# Reading a nanobody interface on an SsgA family protein

A phenylalanine sits on a strand of the target, with a proline-bearing loop on either side. The target is an SsgA family sporulation and cell division regulator from Kitasatospora sp. MMS16-BH015, possibly a single domain of it, and the binder is a 124-residue nanobody.

Target: MRPGAAGSAASDFRHRVGGPGCEVVLHMEAVVGETSRIPVLGRLRFSSREPYSVFLDNHIDLPRPVTWVLSRELLSEGLHTPVGQGDVSVFPDRPEQAQVLYLILRGLDVAAVLRLPAADVRRFLNMANRIVPKGREGEHLDLDGLLALLLRPEPPV

Starting binder: QVKLEESGGGLVQAGGSLRLSCAASERSSGISAMAWFRQAPGAEREFVAVIVLTIDRAYYADSVKGRFTISRDNAKVTVYLQMNNLKREDTAVYFCAVNLTGNGVLEEEGYAYWGQGTQVTVSS

A model of the two together, with the target as the first chain:
């Protein structure tokens, strides 16, 4: 039995750094061989303060999850057709009504191939779109906050 | 550096079949996808089919869906294009190409290495 931990939830509390947001926990698989896959518990996150981005946390059940920043548009387009940008590629398993999205993430020395349930990705993107509709991302940028950060006195080193 | 050798082109009557082959060098372990493009006389080079090796999935141009099949030989980095029910509109030079990144697999600009091309001619 654990006591209530309102103070200890500050890091998870509404994603401290952003405004309204959403998240979906999803059961993914890492492709580690021709027919070999291992389960990966992950989480997609969205914040209105970073309206062009999606955050994918891998291995959220382990001590050091790995986080990737993805383009929201790339993930949305990848539900329907192969797309890629930089170190991220997205491939639907079929051209209509994908059931699985393949996500290829290229790191410094390794690439990860992940299988994501398309239904969870669609649900997540629908939630994100209700918070910041596609095409309205610029309305959610905080220019005054950005200027305040740029004009802040430099802290001592 | 990837070297590509295409073969299997030729002259065939409409309704016939051909099988193209493309072999890549063994040192190409970083290949993400292999594709076929084609270029008819006076036309832009266009996408035909791709196999994404990392996920073993194939994607096709609408004009060839159901007639063409791309596949690979797992023992070698060799891809094949089986072309069935050929039409006069399929007459072109067919190029094999290699994509290293997984990006732009449907676009000519996504491909770093290209074969010399093999001619396919479909007669009436």
């Amino acid at each position: 039995m654990r006591p209530g931990a309102a103070g200890s939830a500050a890091s998870d509390f509404r994603h401290r750094v952003g405004g309204p947001g959403c998240e979906v926990v999803l059961h993914m698989e890492a492709v580690v061989g021709e027919t070999s896959r291992i389960p990966v518990l992950g989480r997609l996150r969205f914040s209105s303060r970073e309206p062009y981005s999606v955050f994918l946390d891998n291995h959220i059940d382990l001590p050091r999850p790995v986080t990737w920043v993805l383009s929201r548009e790339l993930l949305s387009e990848g539900l329907h057709t192969p797309v890629g940008q930089g170190d991220v590629s997205v491939f639907p398993d079929r051209p209509e009504q994908a059931q699985v999205l393949y996500l290829i993430l290229r790191g410094l020395d390794v690439a990860a191939v992940l299988r994501l349930p398309a239904a969870d990705v669609r649900r997540f993107l629908n939630m994100a779109n209700r918070i910041v509709p596609k095409g309205r991302e610029g309305e959610h940028l905080d220019l005054d906050g950005l200027l305040a950060l740029l004009l802040r006195p430099e802290p001592p080193v | 550096q990837v070297k590509l050798e295409e073969s299997g082109g030729g002259l065939v009557q409409a309704g016939g079949s051909l099988r193209l082959s493309c072999a890549a060098s063994e040192r190409s372990s970083g290949i993400s996808a292999m594709a076929w493009f084609r270029q008819a006389p006076g036309a832009e080079r266009e996408f035909v089919a791709v196999i994404v090796l990392t996920i073993d999935r194939a994607y096709y141009a609408d004009s060839v869906k159901g007639r063409f099949t791309i596949s690979r030989d797992n023992a070698k980095v060799t891809v094949y294009l089986q072309m069935n029910n050929l039409k006069r509109e399929d007459t072109a030079v067919y190029f094999c190409a290699v994509n290293l990144t997984g990006n732009g697999v449907l676009e000519e600009e996504g491909y770093a290495y290209w074969g010399q091309g093999t001619q396919v001619t479909v007669s009436s």

Numbering is sequential along each chain, not an antibody scheme. Every structure and outcome here comes from computation, not from an assay.

Initially, the binder's Val52, Ile55 and Tyr59 in CDR2 and Val105 in CDR3 surround that phenylalanine, the target's Phe91. Each candidate carries mutations in the binder and is compared with the incumbent, the best design so far.

## 1. Val105 to Ile

Problem: Does Val105 to Ile impair predicted binding?

Solution: No, it improves it. Both side chains rest on the target's Pro82 and Phe91, and the binder's Tyr59 now also reaches target Pro95. The extra carbon probably fills this nonpolar patch better while keeping valine's branch near the backbone. This candidate becomes the incumbent.

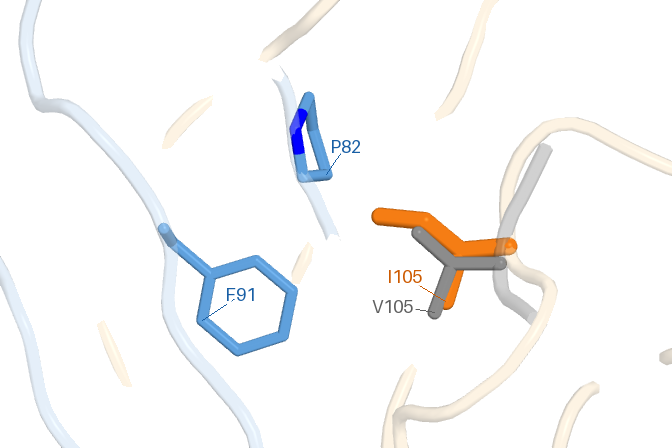
Val105 to Ile beside Pro82 and Phe91, with the old side chain gray, the new one orange and target residues blue. Only one of the repeated predictions is pictured each time, with dashes for its possible hydrogen bonds; the text follows the consensus of the predictions, so the two can differ.

## 2. Gly102 to Tyr

Problem: Is Gly102 to Tyr, in CDR3, predicted to be affinity-enhancing, affinity-reducing or neutral?

Solution: Strongly affinity-reducing. The glycine's backbone hydrogen-bonds to the target's Ser89, whereas the tyrosine candidate finds no reliable pose. A ring may not fit where the backbone approaches so closely.

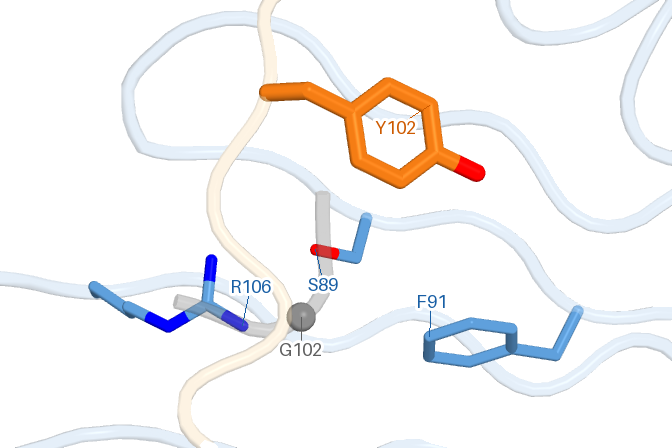
Gly102 to Tyr, overlaid on the earlier pose, with target Ser89, Phe91 and Arg106.

## 3. Asn103 to Glu and Leu106 to Gln

Problem: What would you expect Asn103 to Glu with Leu106 to Gln, both in CDR3, to do to binding?

Solution: They are predicted to weaken it greatly. Asn103 lies against the target's Gly84 and hydrogen-bonds to Ser89 and the Gly86 backbone, while Leu106 covers target Pro82. The candidate has no dependable placement, and neither mutation can be blamed separately.

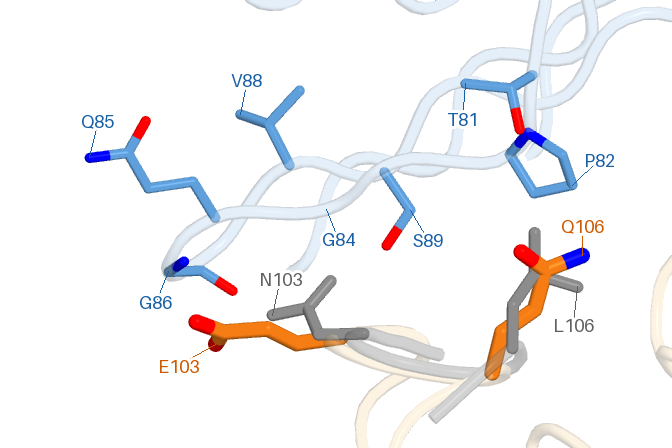
Asn103 to Glu and Leu106 to Gln, with target Pro82, Gly84, Gly86 and Ser89.

## 4. Asn103 to His

Problem: Should Asn103 to His be avoided?

Solution: Yes, predicted binding drops sharply, and no convincing complex emerges. Histidine can form hydrogen bonds, but its larger ring probably cannot reproduce the amide's fit against the target's Gly86 and Ser89.

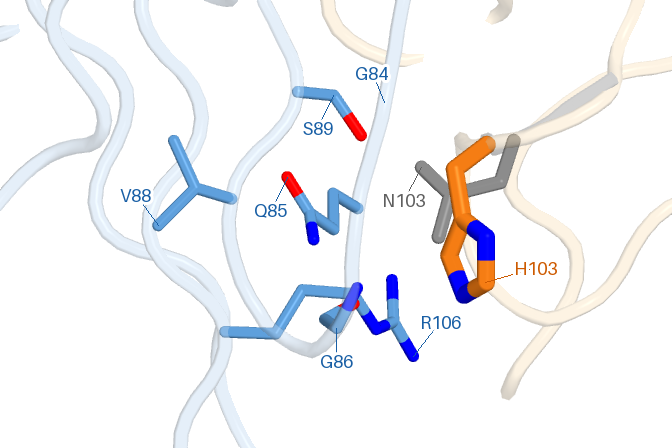
Asn103 to His, with target Gly84, Gly86 and Ser89.

## 5. Ile105 to Met

Problem: Does Ile105 to Met hurt modelled binding?

Solution: Yes, badly. Isoleucine sits on the target's Pro82 and Phe91, but with methionine the binder cannot be placed with confidence. A long, flexible chain seems a poor substitute for a compact, branched one.

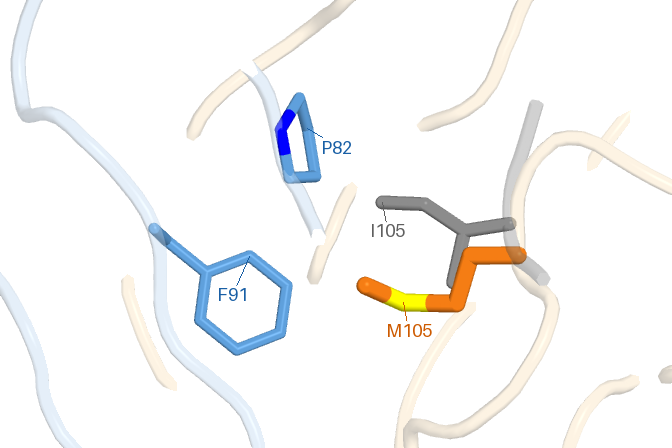
Ile105 to Met, with target Pro82 and Phe91.

## 6. Tyr59 to Phe

Problem: After Tyr59 to Phe, does predicted binding go down?

Solution: Yes, a long way. The tyrosine touches the target's Pro82 and Pro95 and hydrogen-bonds to the Pro92 backbone. Phenylalanine lacks only the hydroxyl, yet gives no settled pose, which suggests that this bond anchors the ring.

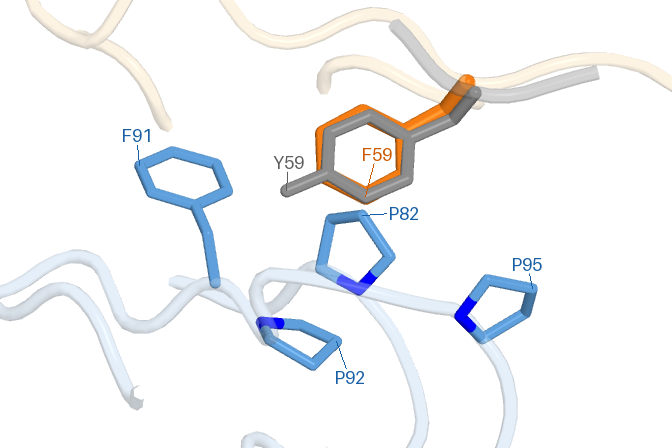
Tyr59 to Phe, with target Pro82, Phe91, Pro92 and Pro95.

## 7. Ile105 to Leu

Problem: Does Ile105 to Leu impair predicted binding?

Solution: Yes, severely, and the pose over the target's Pro82 and Phe91 becomes uncertain. Leucine matches isoleucine in size but branches one carbon farther out. Taken with valine and methionine, this points to a preference for branching at the beta carbon.

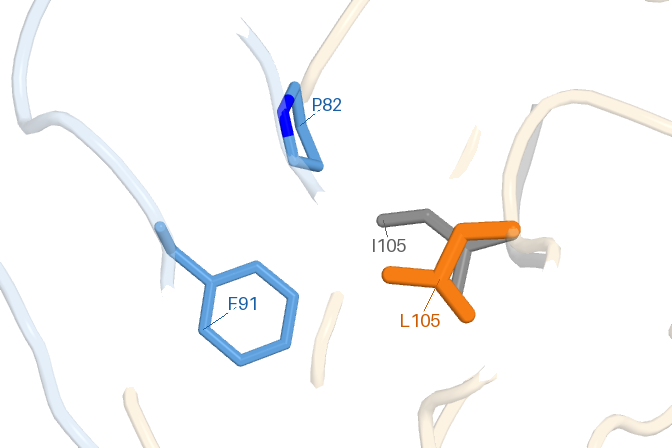
Ile105 to Leu, with target Pro82 and Phe91.

## 8. Tyr59 to Thr and Asn103 to Val

Problem: How would you classify the predicted effect on affinity of Tyr59 to Thr with Asn103 to Val?

Solution: A large reduction, with no trustworthy pose. Threonine is probably too short to reach the target's Pro92 backbone, and valine's side chain cannot hydrogen-bond to Gly86 or Ser89. This candidate alone cannot separate the two effects.

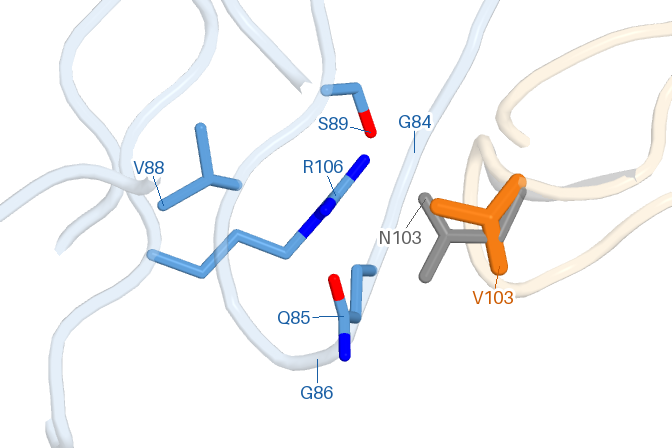
Asn103 to Val, overlaid on the earlier pose, with target Gly84, Gly86 and Ser89.

## 9. Leu106 to Arg

Problem: What, if anything, would you expect Leu106 to Arg to do to binding?

Solution: It is predicted to weaken it. Leucine lies against the target's Pro82, whereas arginine only grazes Thr81 and Pro82. The binder's Tyr59 also loses target Pro95. A charged side chain apparently makes a poorer cover for the nonpolar proline ring.

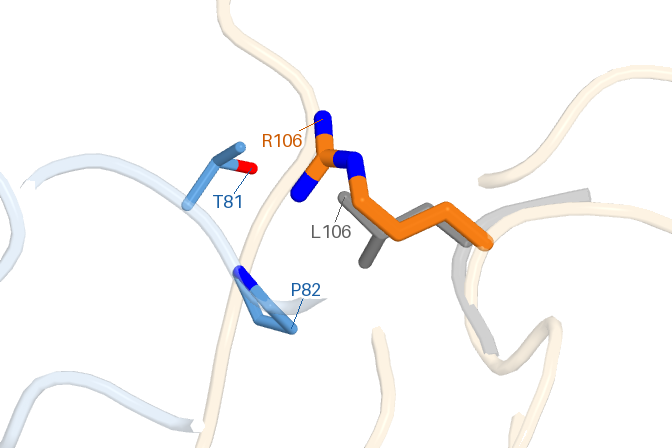
Leu106 to Arg, with target Thr81 and Pro82.

## 10. Asn103 to Val

Problem: Should Asn103 to Val, on its own, be avoided?

Solution: Yes, predicted binding drops. Valine still touches the target's Gly84, but the hydrogen bonds to Gly86 and Ser89 vanish, the likely cause. The binder's Tyr59 trades target Pro95 for packing against Pro92. The loss is milder than in candidate 8, suggesting that Thr59 added harm there.

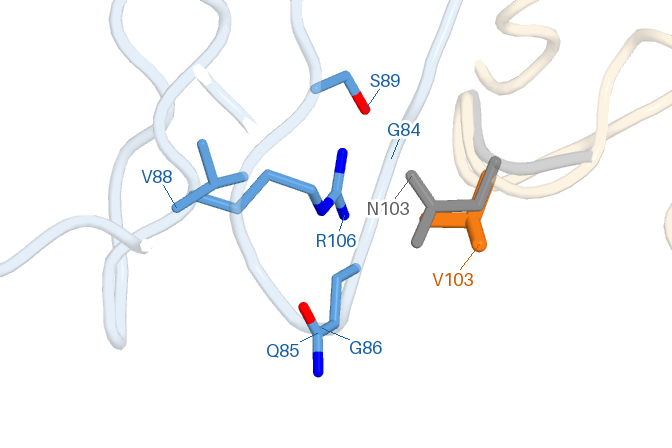
Asn103 to Val, with target Gly84, Gly86 and Ser89.

## 11. Thr54 to Leu

Problem: Does Thr54 to Leu, in CDR2, hurt modelled binding?

Solution: No, it helps. Threonine hardly reaches the target's Ile104, while leucine settles against both Ile104 and Val113. The binder's Tyr59 also gains packing against target Pro92. A longer aliphatic side chain plausibly suits these hydrophobic strand residues. This candidate, with Ile105 and Leu54, becomes the incumbent.

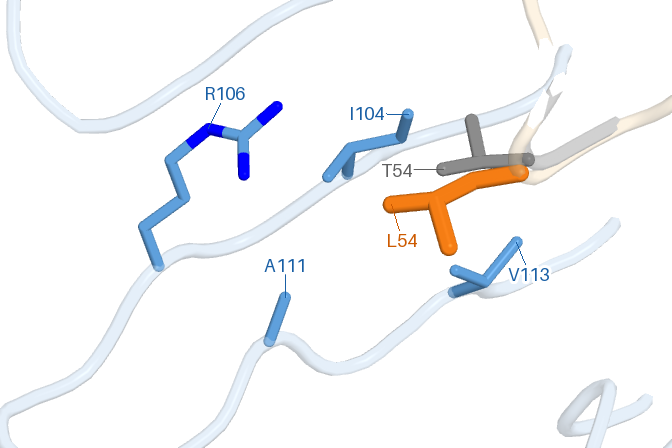
Thr54 to Leu, with target Ile104 and Val113.

## 12. Leu54 to Tyr

Problem: After Leu54 to Tyr, does predicted binding go down?

Solution: Yes, it falls. Tyrosine keeps the target's Ile104 but misses Val113. The binder's Tyr59 also loses target Phe91, and its Lys65 loses a salt bridge to target Glu96. The flat ring may fit less well than leucine and nudge the binder aside.

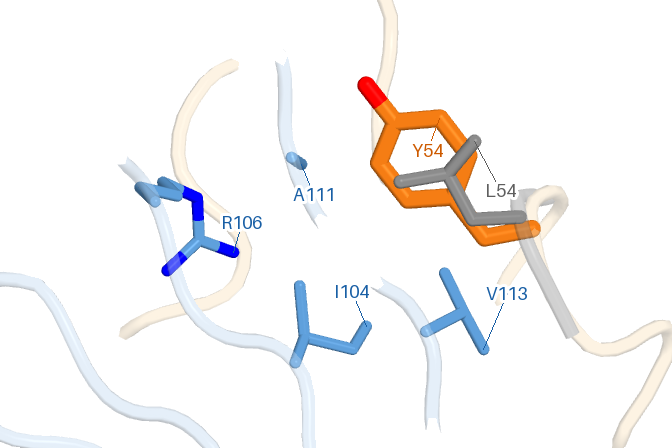
Leu54 to Tyr, with target Ile104 and Val113.

## 13. Ile55 to Tyr and Tyr59 to Leu

Problem: Does Ile55 to Tyr with Tyr59 to Leu impair predicted binding?

Solution: Yes, greatly, leaving no credible pose. Ile55 nestles among the target's Phe91, Tyr102 and Ile104, where a ring may be crowded. Leu59 gives up both the ring that touches target Pro82, Phe91, Pro92 and Pro95 and the hydroxyl for the Pro92 backbone. Either mutation could be responsible.

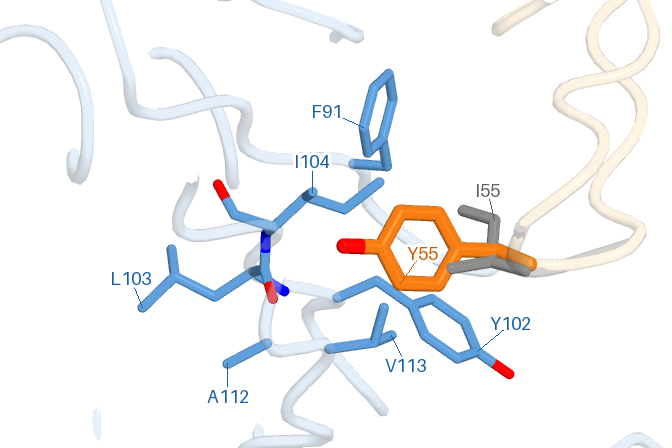
Ile55 to Tyr, overlaid on the earlier pose, with target Phe91, Tyr102 and Ile104.

## 14. Arg57 to Tyr

Problem: Is Arg57 to Tyr, in CDR2, predicted to enhance affinity, reduce it or leave it alone?

Solution: To reduce it heavily. Arginine lies along the target's Asp93 and Tyr102, while the tyrosine candidate finds no clear pose. A rigid ring may be awkward where a flexible chain fits.

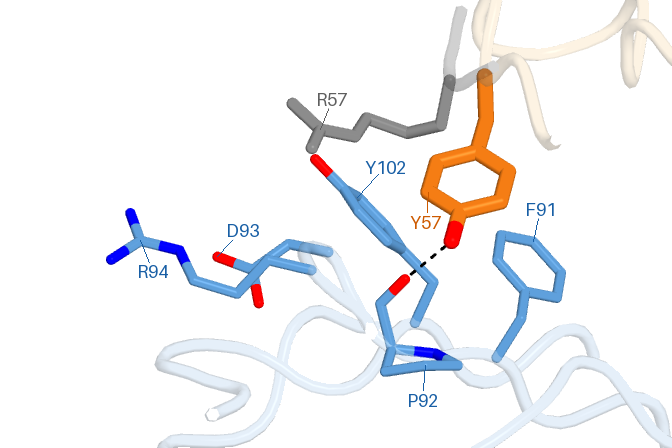
Arg57 to Tyr, with target Asp93 and Tyr102.

## 15. Gly30 to Arg and Arg57 to Val

Problem: What would you expect Gly30 to Arg, in CDR1, with Arg57 to Val to do to binding?

Solution: They are predicted to strengthen it. Gly30 has no lasting target contact, and Arg30 only brushes the target's Arg106. Val57 keeps target Tyr102 but releases Asp93. The binder's framework Arg72 gains a salt bridge to target Glu34, while its Tyr59 loses target Phe91 and its Asn103 loses the bond to target Ser89. These mixed changes do not clearly explain the gain, and neither mutation can claim it alone. This candidate becomes the incumbent.

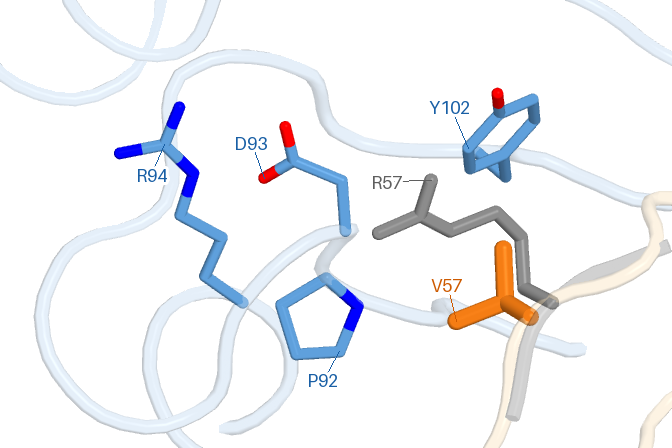
Arg57 to Val, with target Asp93 and Tyr102.

## What the target wants

The best design is candidate 15, carrying Gly30 to Arg, Thr54 to Leu, Arg57 to Val and Val105 to Ile. It is predicted to bind far better than the start, with moderate confidence in the modelled interface.

Final binder: QVKLEESGGGLVQAGGSLRLSCAASERSSRISAMAWFRQAPGAEREFVAVIVLLIDVAYYADSVKGRFTISRDNAKVTVYLQMNNLKREDTAVYFCAVNLTGNGILEEEGYAYWGQGTQVTVSS

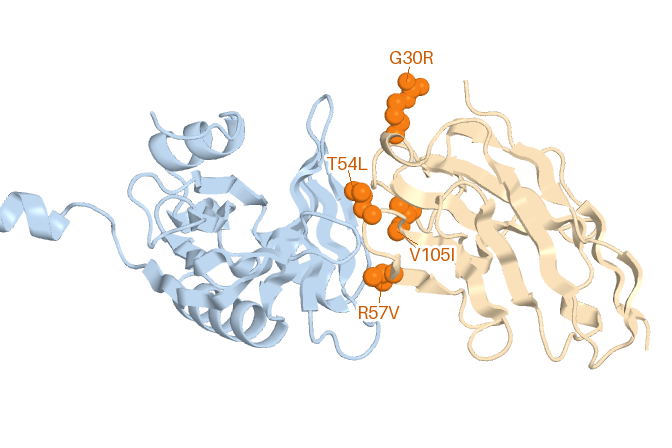
The final complex, with the target pale blue, the binder pale orange and the mutated side chains as orange spheres.

The predictions favor compact hydrophobic side chains around the target's Phe91 and Pro82. Binder Val52 and Ile55 meet Phe91, Leu106 covers Pro82, and Ile105, the best residue tried at its position, spans both.

They also favor two polar anchors: binder Tyr59, bonded to the target's Pro92 backbone, and binder Asn103, which ends up bonded to the backbone of target Gln85 and Gly86.

At the edges, they prefer leucine at binder position 54, although its contacts with target Ile104 and Val113 are not evident in the final model. Binder Val57, against target Tyr102, is supported only alongside Arg30, the pairing that brings binder Arg72 to target Glu34.

In the binder, the predictions argue against tyrosine at 54, 57 or 102, leucine or methionine at 105, arginine at 106, and every replacement tried for Tyr59 or Asn103.